The target is ATP synthase mitochondrial F1 complex assembly factor 1 from Trypanosomatidae. Its site is a largely helical patch near the start of the sequence shown, where nonpolar side chains mix with polar and charged ones.

Target sequence: MLAATRSLGGLYKVPGRKSLGEICKLSLLEATPEPQLATIWNEHHKQFVQYWGRTISADAYYALQPRLKQSPYFVIPVFRTKGLFNVVTNWDRDLVGVAPLAEWQEKQDSAQVHMTIQFFTELARTKRMVMVRCEIKDKVFVRQDCVFVTQMLLKYYSDPQLYEMWVEVFNKRPTQFDYHMYLRNMKDEAKRDDIRIEDKKAQVRMDAYGPVIDTPPDAIAQQILKSVDSGAPPPGESLNGCNGYRKE

Starting minibinder, 72 residues: MSLSEYIKKLLNIFLEVMFGIDEKVDLEEIKKVVEEFEDFKEEIKKLKGKDADFYLYLVEVLREYYEKKKKK

Backbone model:
Amino acid sequence: MLAATRSLGGLYKVPGRKSLGEICKLSLLEATPEPQLATIWNEHHKQFVQYWGRTISADAYYALQPRLKQSPYFVIPVFRTKGLFNVVTNWDRDLVGVAPLAEWQEKQDSAQVHMTIQFFTELARTKRMVMVRCEIKDKVFVRQDCVFVTQMLLKYYSDPQLYEMWVEVFNKRPTQFDYHMYLRNMKDEAKRDDIRIEDKKAQVRMDAYGPVIDTPPDAIAQQILKSVDSGAPPPGESLNGCNGYRKE
Amino acid sequence: MSLSEYIKKLLNIFLEVMFGIDEKVDLEEIKKVVEEFEDFKEEIKKLKGKDADFYLYLVEVLREYYEKKKKK
Repeated sequence: MLAATRSLGGLYKVPGRKSLGEICKLSLLEATPEPQLATIWNEHHKQFVQYWGRTISADAYYALQPRLKQSPYFVIPVFRTKGLFNVVTNWDRDLVGVAPLAEWQEKQDSAQVHMTIQFFTELARTKRMVMVRCEIKDKVFVRQDCVFVTQMLLKYYSDPQLYEMWVEVFNKRPTQFDYHMYLRNMKDEAKRDDIRIEDKKAQVRMDAYGPVIDTPPDAIAQQILKSVDSGAPPPGESLNGCNGYRKE
Repeated sequence: MSLSEYIKKLLNIFLEVMFGIDEKVDLEEIKKVVEEFEDFKEEIKKLKGKDADFYLYLVEVLREYYEKKKKK
């Protein structure tokens, strides 16, 4: 049942954030030549099931960041063997909070962010690189979900045509957003880039999670957009105390 | 120990230094992996250009870190 949404400051709470210097010895990273930075960052995050890391150029970040600021909300399908569930994304300064749409609809003010995507710009000027870390905050998601959501978010915000046709429409012209066409486009774009849609190991988490919510696609975008339109623009919520740490 | 085993060990120790806290870093393991580099130096220099440069850099950083920390 779709209860009336009451989020006045955004879709959901976004957890606290860390600086790059709180994650690593920033002085050593600054001393590292650019070819090695991406490898070091990626190899570090491979060690942990709750993380996925990548780097993008500073120029790529400067192109996509204004779009994230102007269009802070989006919806991304997460696929499972028996269907899909949507997550909603919410941009705040340097971080994207990610939560299942169904949880936000049910819990509203109590909904929690279950995944974050953070951009670290401390090296943008000196190394012309932006470090990106996706983190699972609890057991709702698996690492492949981080990979998929991050890749599709970056793709849709970076490609001018995808941004204008889908992301901008979702944020600024919501009555023109066609979720059915978007879902087909998303699947086609994932195939074009050879982005894996499903991880067979994620099936175990789906069972612990309960049934995949199969909300009629026509209603999803309008539910999100009605909620956003009824509330004030989200403030930057305090994101206290979240640390990257090993889950083993 | 093979070259690939040494390279994995070297990388793991480097990542502990870069991303870990100083109190958890094992200085004796750092000393050991830096000393073992002499056994693999020529093989590492023969790797494709970027790979060779990368592992040589890792050793250099670990050597500097060890020298700074052993004085305490």

All structures and outcomes here come from computation, with none measured experimentally. Each mutant is made from and compared with the incumbent, the best design so far.

## Mutant 1

Problem: Evaluate Leu15Gly with Phe54Leu: better binder, worse binder, or equivalent?

Solution: A far worse binder is predicted. In the starting design, Leu15 on helix 1 rests against target Glu43 and His44, while Phe54 on helix 3 covers target Gln36, Thr39 and Ile40. The mutant cannot be placed reliably on the target. Glycine removes a side chain and tends to loosen helices, and leucine offers less surface than phenylalanine, so either could be responsible.

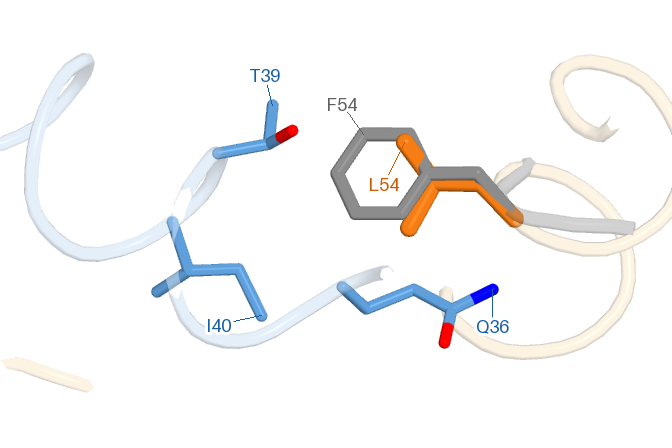
Phe54Leu is laid onto the earlier design's pose, with the old side chain gray, the new one orange, and target Gln36, Thr39 and Ile40 blue. The close-ups each come from a single predicted structure, whose polar contacts are dashed; a bond that most other predictions lack is treated as absent in the text.

## Mutant 2

Problem: What consequence do Glu16Asp and Phe54Val have for binding?

Solution: Predicted binding becomes weaker. Position 16, on helix 1, makes no lasting contact with either side chain. Val54 still touches target Gln36 but loses Thr39 and Ile40, suggesting that valine is too short to span this surface.

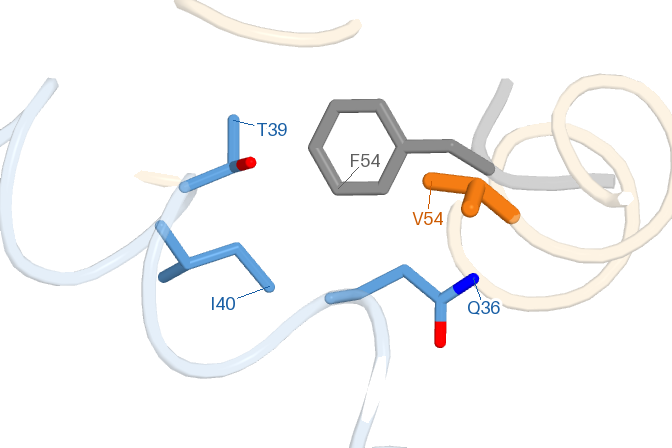
Phe54Val is shown with target Gln36, Thr39 and Ile40.

## Mutant 3

Problem: Does the Phe19Ile, Phe54Tyr mutant outperform the incumbent at binding?

Solution: No, it is predicted to underperform badly. Phe19, at the end of helix 1, nestles among target Cys24, Ile40, Trp41 and His44, surroundings well suited to an aromatic ring. Isoleucine lacks that ring, while tyrosine adds a hydroxyl that position 54 must accommodate. No dependable complex emerges, and the two effects cannot be separated.

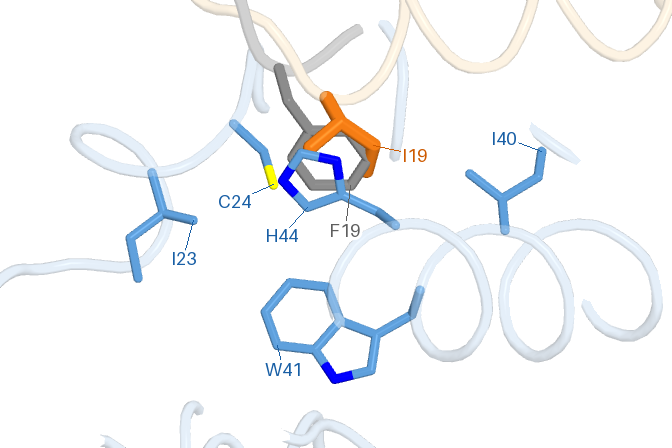
Phe19Ile is shown with target Ile23, Cys24, Ile40, Trp41 and His44.

## Mutant 4

Problem: Could you help me understand how Lys46Asn and Lys69Glu affect recognition of the target?

Solution: Predicted recognition improves greatly, and this mutant becomes the incumbent. Neither position 46 on helix 2 nor position 69 on helix 3 steadily touches the target, before or after. Elsewhere, binder loop residue Ile21 gains contact with target Ile23, Cys24 and Lys25, while binder Asp22 loses its salt bridge to that lysine. The more negative charge might alter the binder's fold or approach, but the contacts do not establish why these mutations help.

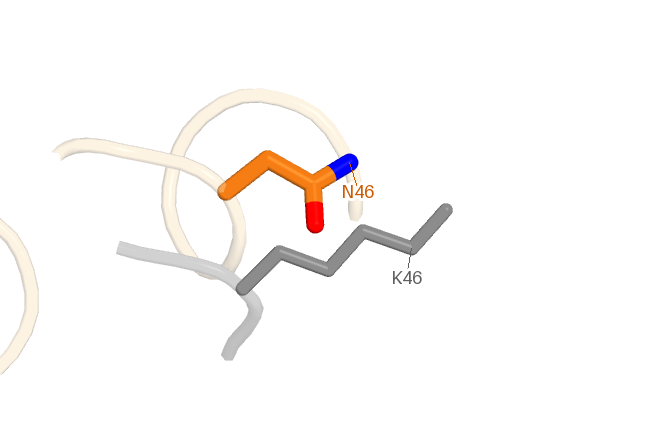
Lys46Asn is shown with no target residue near enough to draw.

## Mutant 5

Problem: Evaluate Phe19Pro with Phe54Leu: better, worse, or equivalent?

Solution: The computed result is a much worse binder. Both aromatic rings are gone, one from beside target Trp41 and His44 and the other from over target Thr39, and no trustworthy binding arrangement is found. Proline also lacks a backbone amide hydrogen and may distort the end of helix 1.

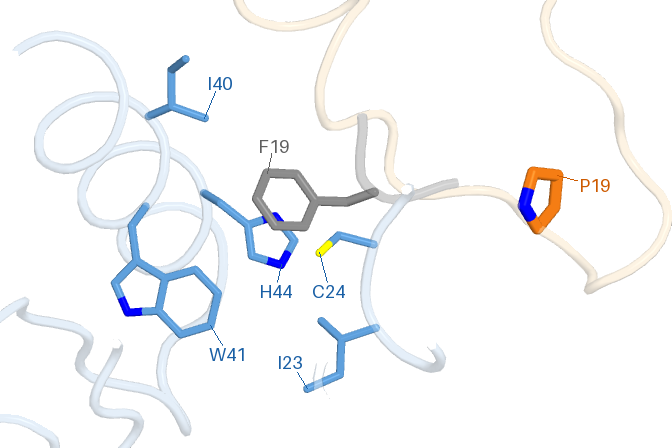
Phe19Pro is laid onto the earlier design's pose beside target Ile23, Cys24, Ile40, Trp41 and His44.

## Mutant 6

Problem: What do Glu16Lys and Met18Leu do to binding?

Solution: Binding is expected to weaken. In the incumbent's helix 1, Glu16 grazes target Lys25, and Met18 makes a backbone-to-backbone hydrogen bond with it while lying against target Leu28, Leu29 and Ile40. Leu18 keeps the bond and both leucines but trades Ile40 for packing against target Cys24 and Lys25. Binder Phe19 also loses Ile40, and Lys16 makes no stable contact. The shifted packing, or repulsion between Lys16 and target Lys25, could explain the decline.

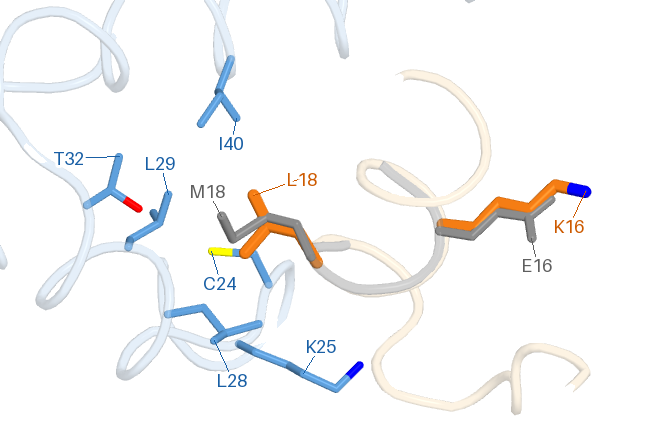
Met18Leu and Glu16Lys are shown with target Cys24, Lys25, Leu28, Leu29 and Ile40.

## Mutant 7

Problem: Does Phe19Leu with Gly20Glu outperform the incumbent?

Solution: No, its modelled binding falls far short. The incumbent's Gly20, in the loop after helix 1, hydrogen-bonds through its backbone to target Lys25. The mutant's placement is uncertain. Leucine may fill the ring's space beside target Trp41 poorly, and glutamate may resist a turn that glycine makes easily.

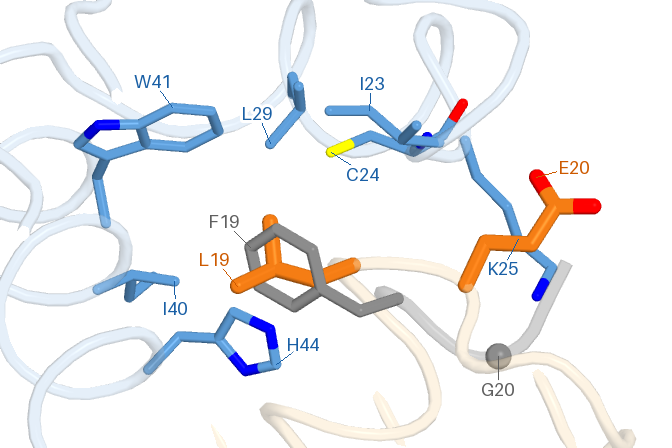
Phe19Leu and Gly20Glu are shown with target Cys24, Lys25, Ile40, Trp41 and His44.

## Mutant 8

Problem: I wonder how Phe14Val and Met18Leu affect recognition of the target.

Solution: Recognition is predicted to improve, and both mutations pass into the new incumbent. On helix 1, Val14 gives up the contact Phe14 makes with target Ile40. Leu18 preserves methionine's backbone bond and its packing against target Leu28, Leu29 and, this time, Ile40. A smaller neighbour at 14 may let leucine settle better, although neither mutation is tested alone.

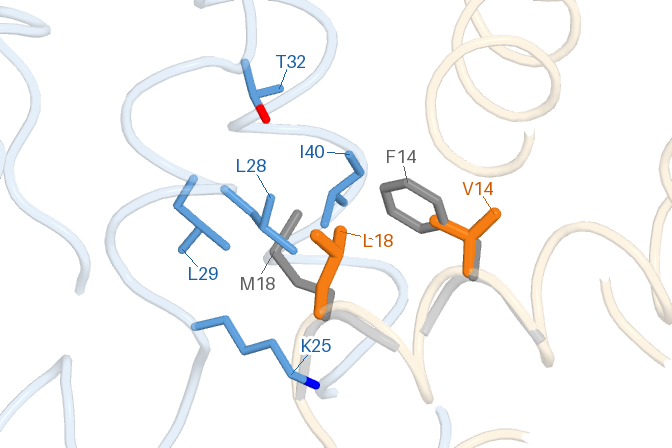
Met18Leu and Phe14Val are shown with target Lys25, Leu28, Leu29, Thr32 and Ile40.

## Mutant 9

Problem: Evaluate Phe54Gln with Leu58Asp: better, worse, or equivalent?

Solution: This is predicted to be a far worse binder. Phe54 and Leu58, both on helix 3, press against target Ile40. Gln54 retains only target Gln36 and Thr39, and Asp58 merely brushes Ile40. Polar side chains probably make poor partners for this isoleucine, especially aspartate, whose charge is costly to bury.

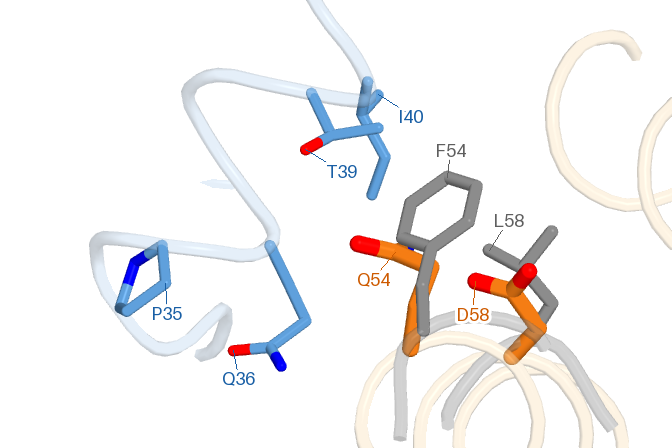
Phe54Gln and Leu58Asp are shown with target Pro35, Gln36, Thr39 and Ile40.

## Mutant 10

Problem: What consequence do Phe19Val and Tyr57Ile have for binding?

Solution: Computed binding becomes much weaker. Tyr57 on helix 3 hydrogen-bonds to target Thr32 and leans on Thr32, Pro33 and Gln36. Isoleucine's side chain cannot hydrogen-bond, and valine is much smaller than Phe19. Either loss could matter, but there is no reliable complex to inspect.

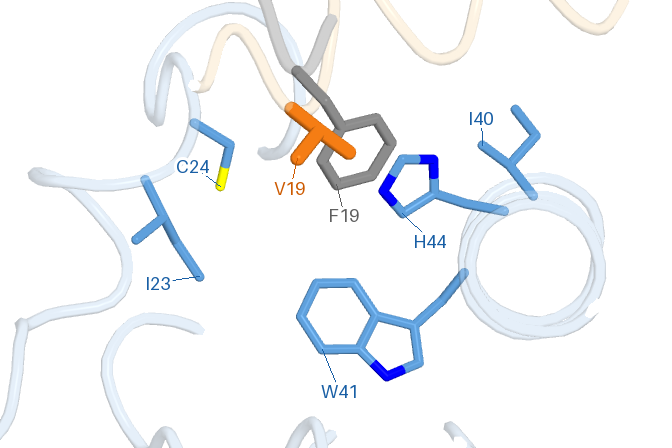
Phe19Val is shown with target Ile23, Cys24, Ile40, Trp41 and His44.

## Mutant 11

Problem: Does the Leu15Phe, Phe19Gly mutant outperform the incumbent?

Solution: No, it is expected to underperform by a wide margin. The incumbent's Leu15 meets target Glu43, His44 and Gln47, with Phe19 sharing His44. The mutant finds no convincing position on the target. A new ring one helical turn away apparently cannot make up for removing the side chain at 19.

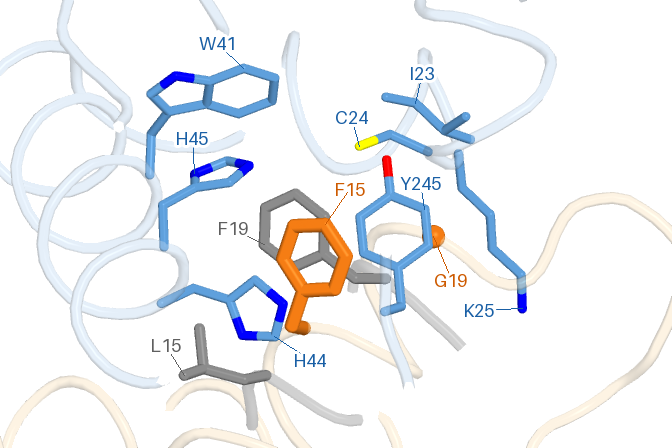
Leu15Phe and Phe19Gly are shown with target Cys24, Trp41, His44 and His45.

## Mutant 12

Problem: Could you explain the effect of Leu18Phe and Phe54Val on recognition?

Solution: Modelled recognition suffers greatly. Phe18 keeps leucine's contacts, but Val54 reaches only target Thr39, and binder Tyr57 loses both its hydrogen bond and its packing with target Thr32. New contacts, from binder Val14 and Leu15 to target Ile40 and from binder Phe19 to target Ile23, do not compensate. Extra bulk at 18 with less at 54 may tilt helix 3 away.

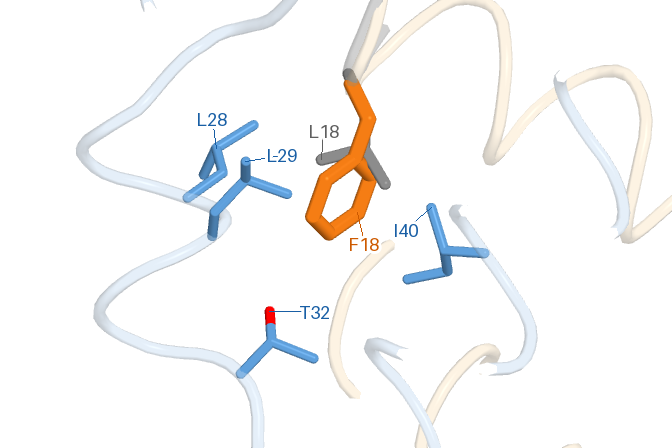
Leu18Phe is shown with target Leu28, Leu29, Thr32 and Ile40.

## Mutant 13

Problem: Evaluate Leu15Phe with Phe54Leu: better, worse, or equivalent?

Solution: The prediction is a far worse binder. Phe15 still meets target Glu43, His44 and Gln47, but Leu54 loses target Thr39, and binder Leu11 parts from Glu43. The larger residue at 15 may nudge helix 1 outward while the smaller one at 54 covers less surface.

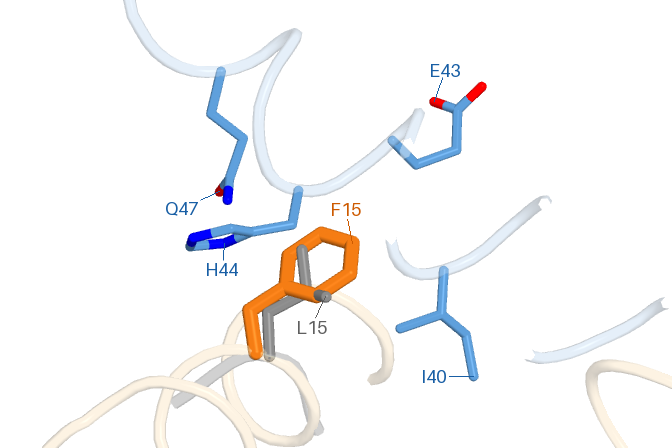
Leu15Phe is shown with target Ile40, Glu43, His44 and Gln47.

## Mutant 14

Problem: What do Ile13Leu and Leu18Met do to binding?

Solution: Predicted binding becomes stronger, making this the incumbent. Position 13 on helix 1 has no persistent contact either way, and the restored Met18 has the same partners as leucine, so the contacts do not explain the gain. Flexible methionine may fit more comfortably, or Leu13 may steady the helix, since leucine favors helices more than isoleucine does.

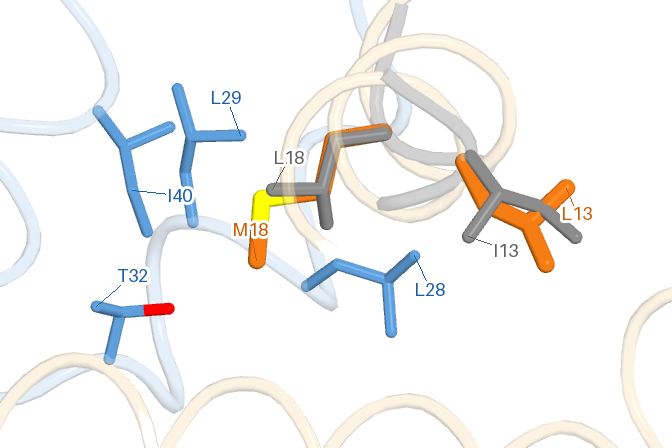
Leu18Met and Ile13Leu are shown with target Leu28, Leu29, Thr32 and Ile40.

## Mutant 15

Problem: Does Leu11Arg with Met18Val outperform the incumbent?

Solution: No, it is predicted to underperform severely. Arg11 on helix 1 keeps leucine's contact with target Glu43 and adds a salt bridge to it. Val18 holds the backbone bond to target Lys25 but loses Leu28, Leu29 and Ile40. Losing that nonpolar packing probably outweighs any benefit from the charge pair.

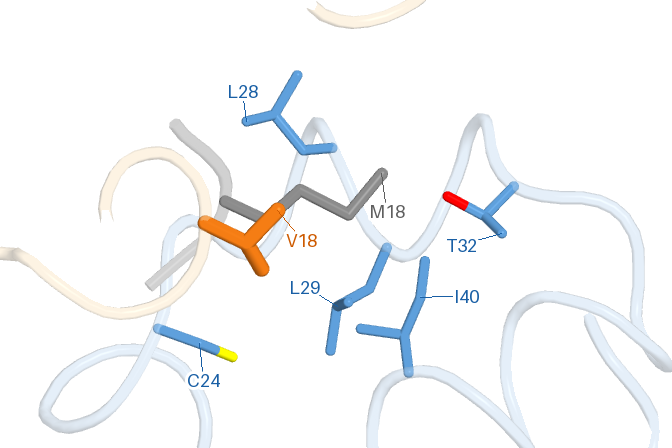
Met18Val is shown with target Cys24, Leu28, Leu29, Thr32 and Ile40.

## What the target wants

The best design is mutant 14, predicted to bind far better than the start. It carries Ile13Leu, Phe14Val, Lys46Asn and Lys69Glu, and none of these new residues steadily touches the target.

Final sequence: MSLSEYIKKLLNLVLEVMFGIDEKVDLEEIKKVVEEFEDFKEEIKNLKGKDADFYLYLVEVLREYYEKEKKK

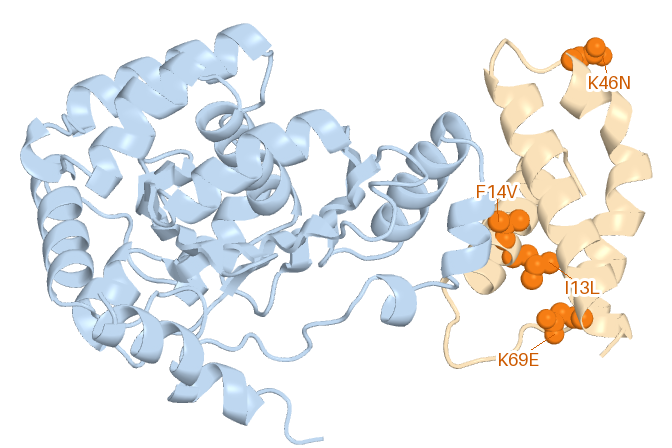
The final complex is shown with the target pale blue, the binder pale orange, and side chains that differ from the start as orange spheres.

The predictions favor a nonpolar cluster around target Ile40: phenylalanine at binder position 19 beside target Trp41 and His44, phenylalanine at 54 across target Gln36 and Thr39, leucine at 58, and methionine or, in some settings, leucine at 18, reaching target Leu28 and Leu29. Around this core, they favor keeping binder Leu11 and Leu15 against target Glu43, binder Tyr57 bonded to target Thr32, and binder Ile21 against target Cys24. The backbone at binder positions 17, 18 and 20 holds target Lys25.

They disfavor replacing Phe19 or Phe54, shortening 18 to valine, or bringing polar side chains against target Ile40, although every mutation comes paired, so individual effects remain inferences. A new salt bridge does not guarantee a predicted gain, and positions away from the interface are worth varying.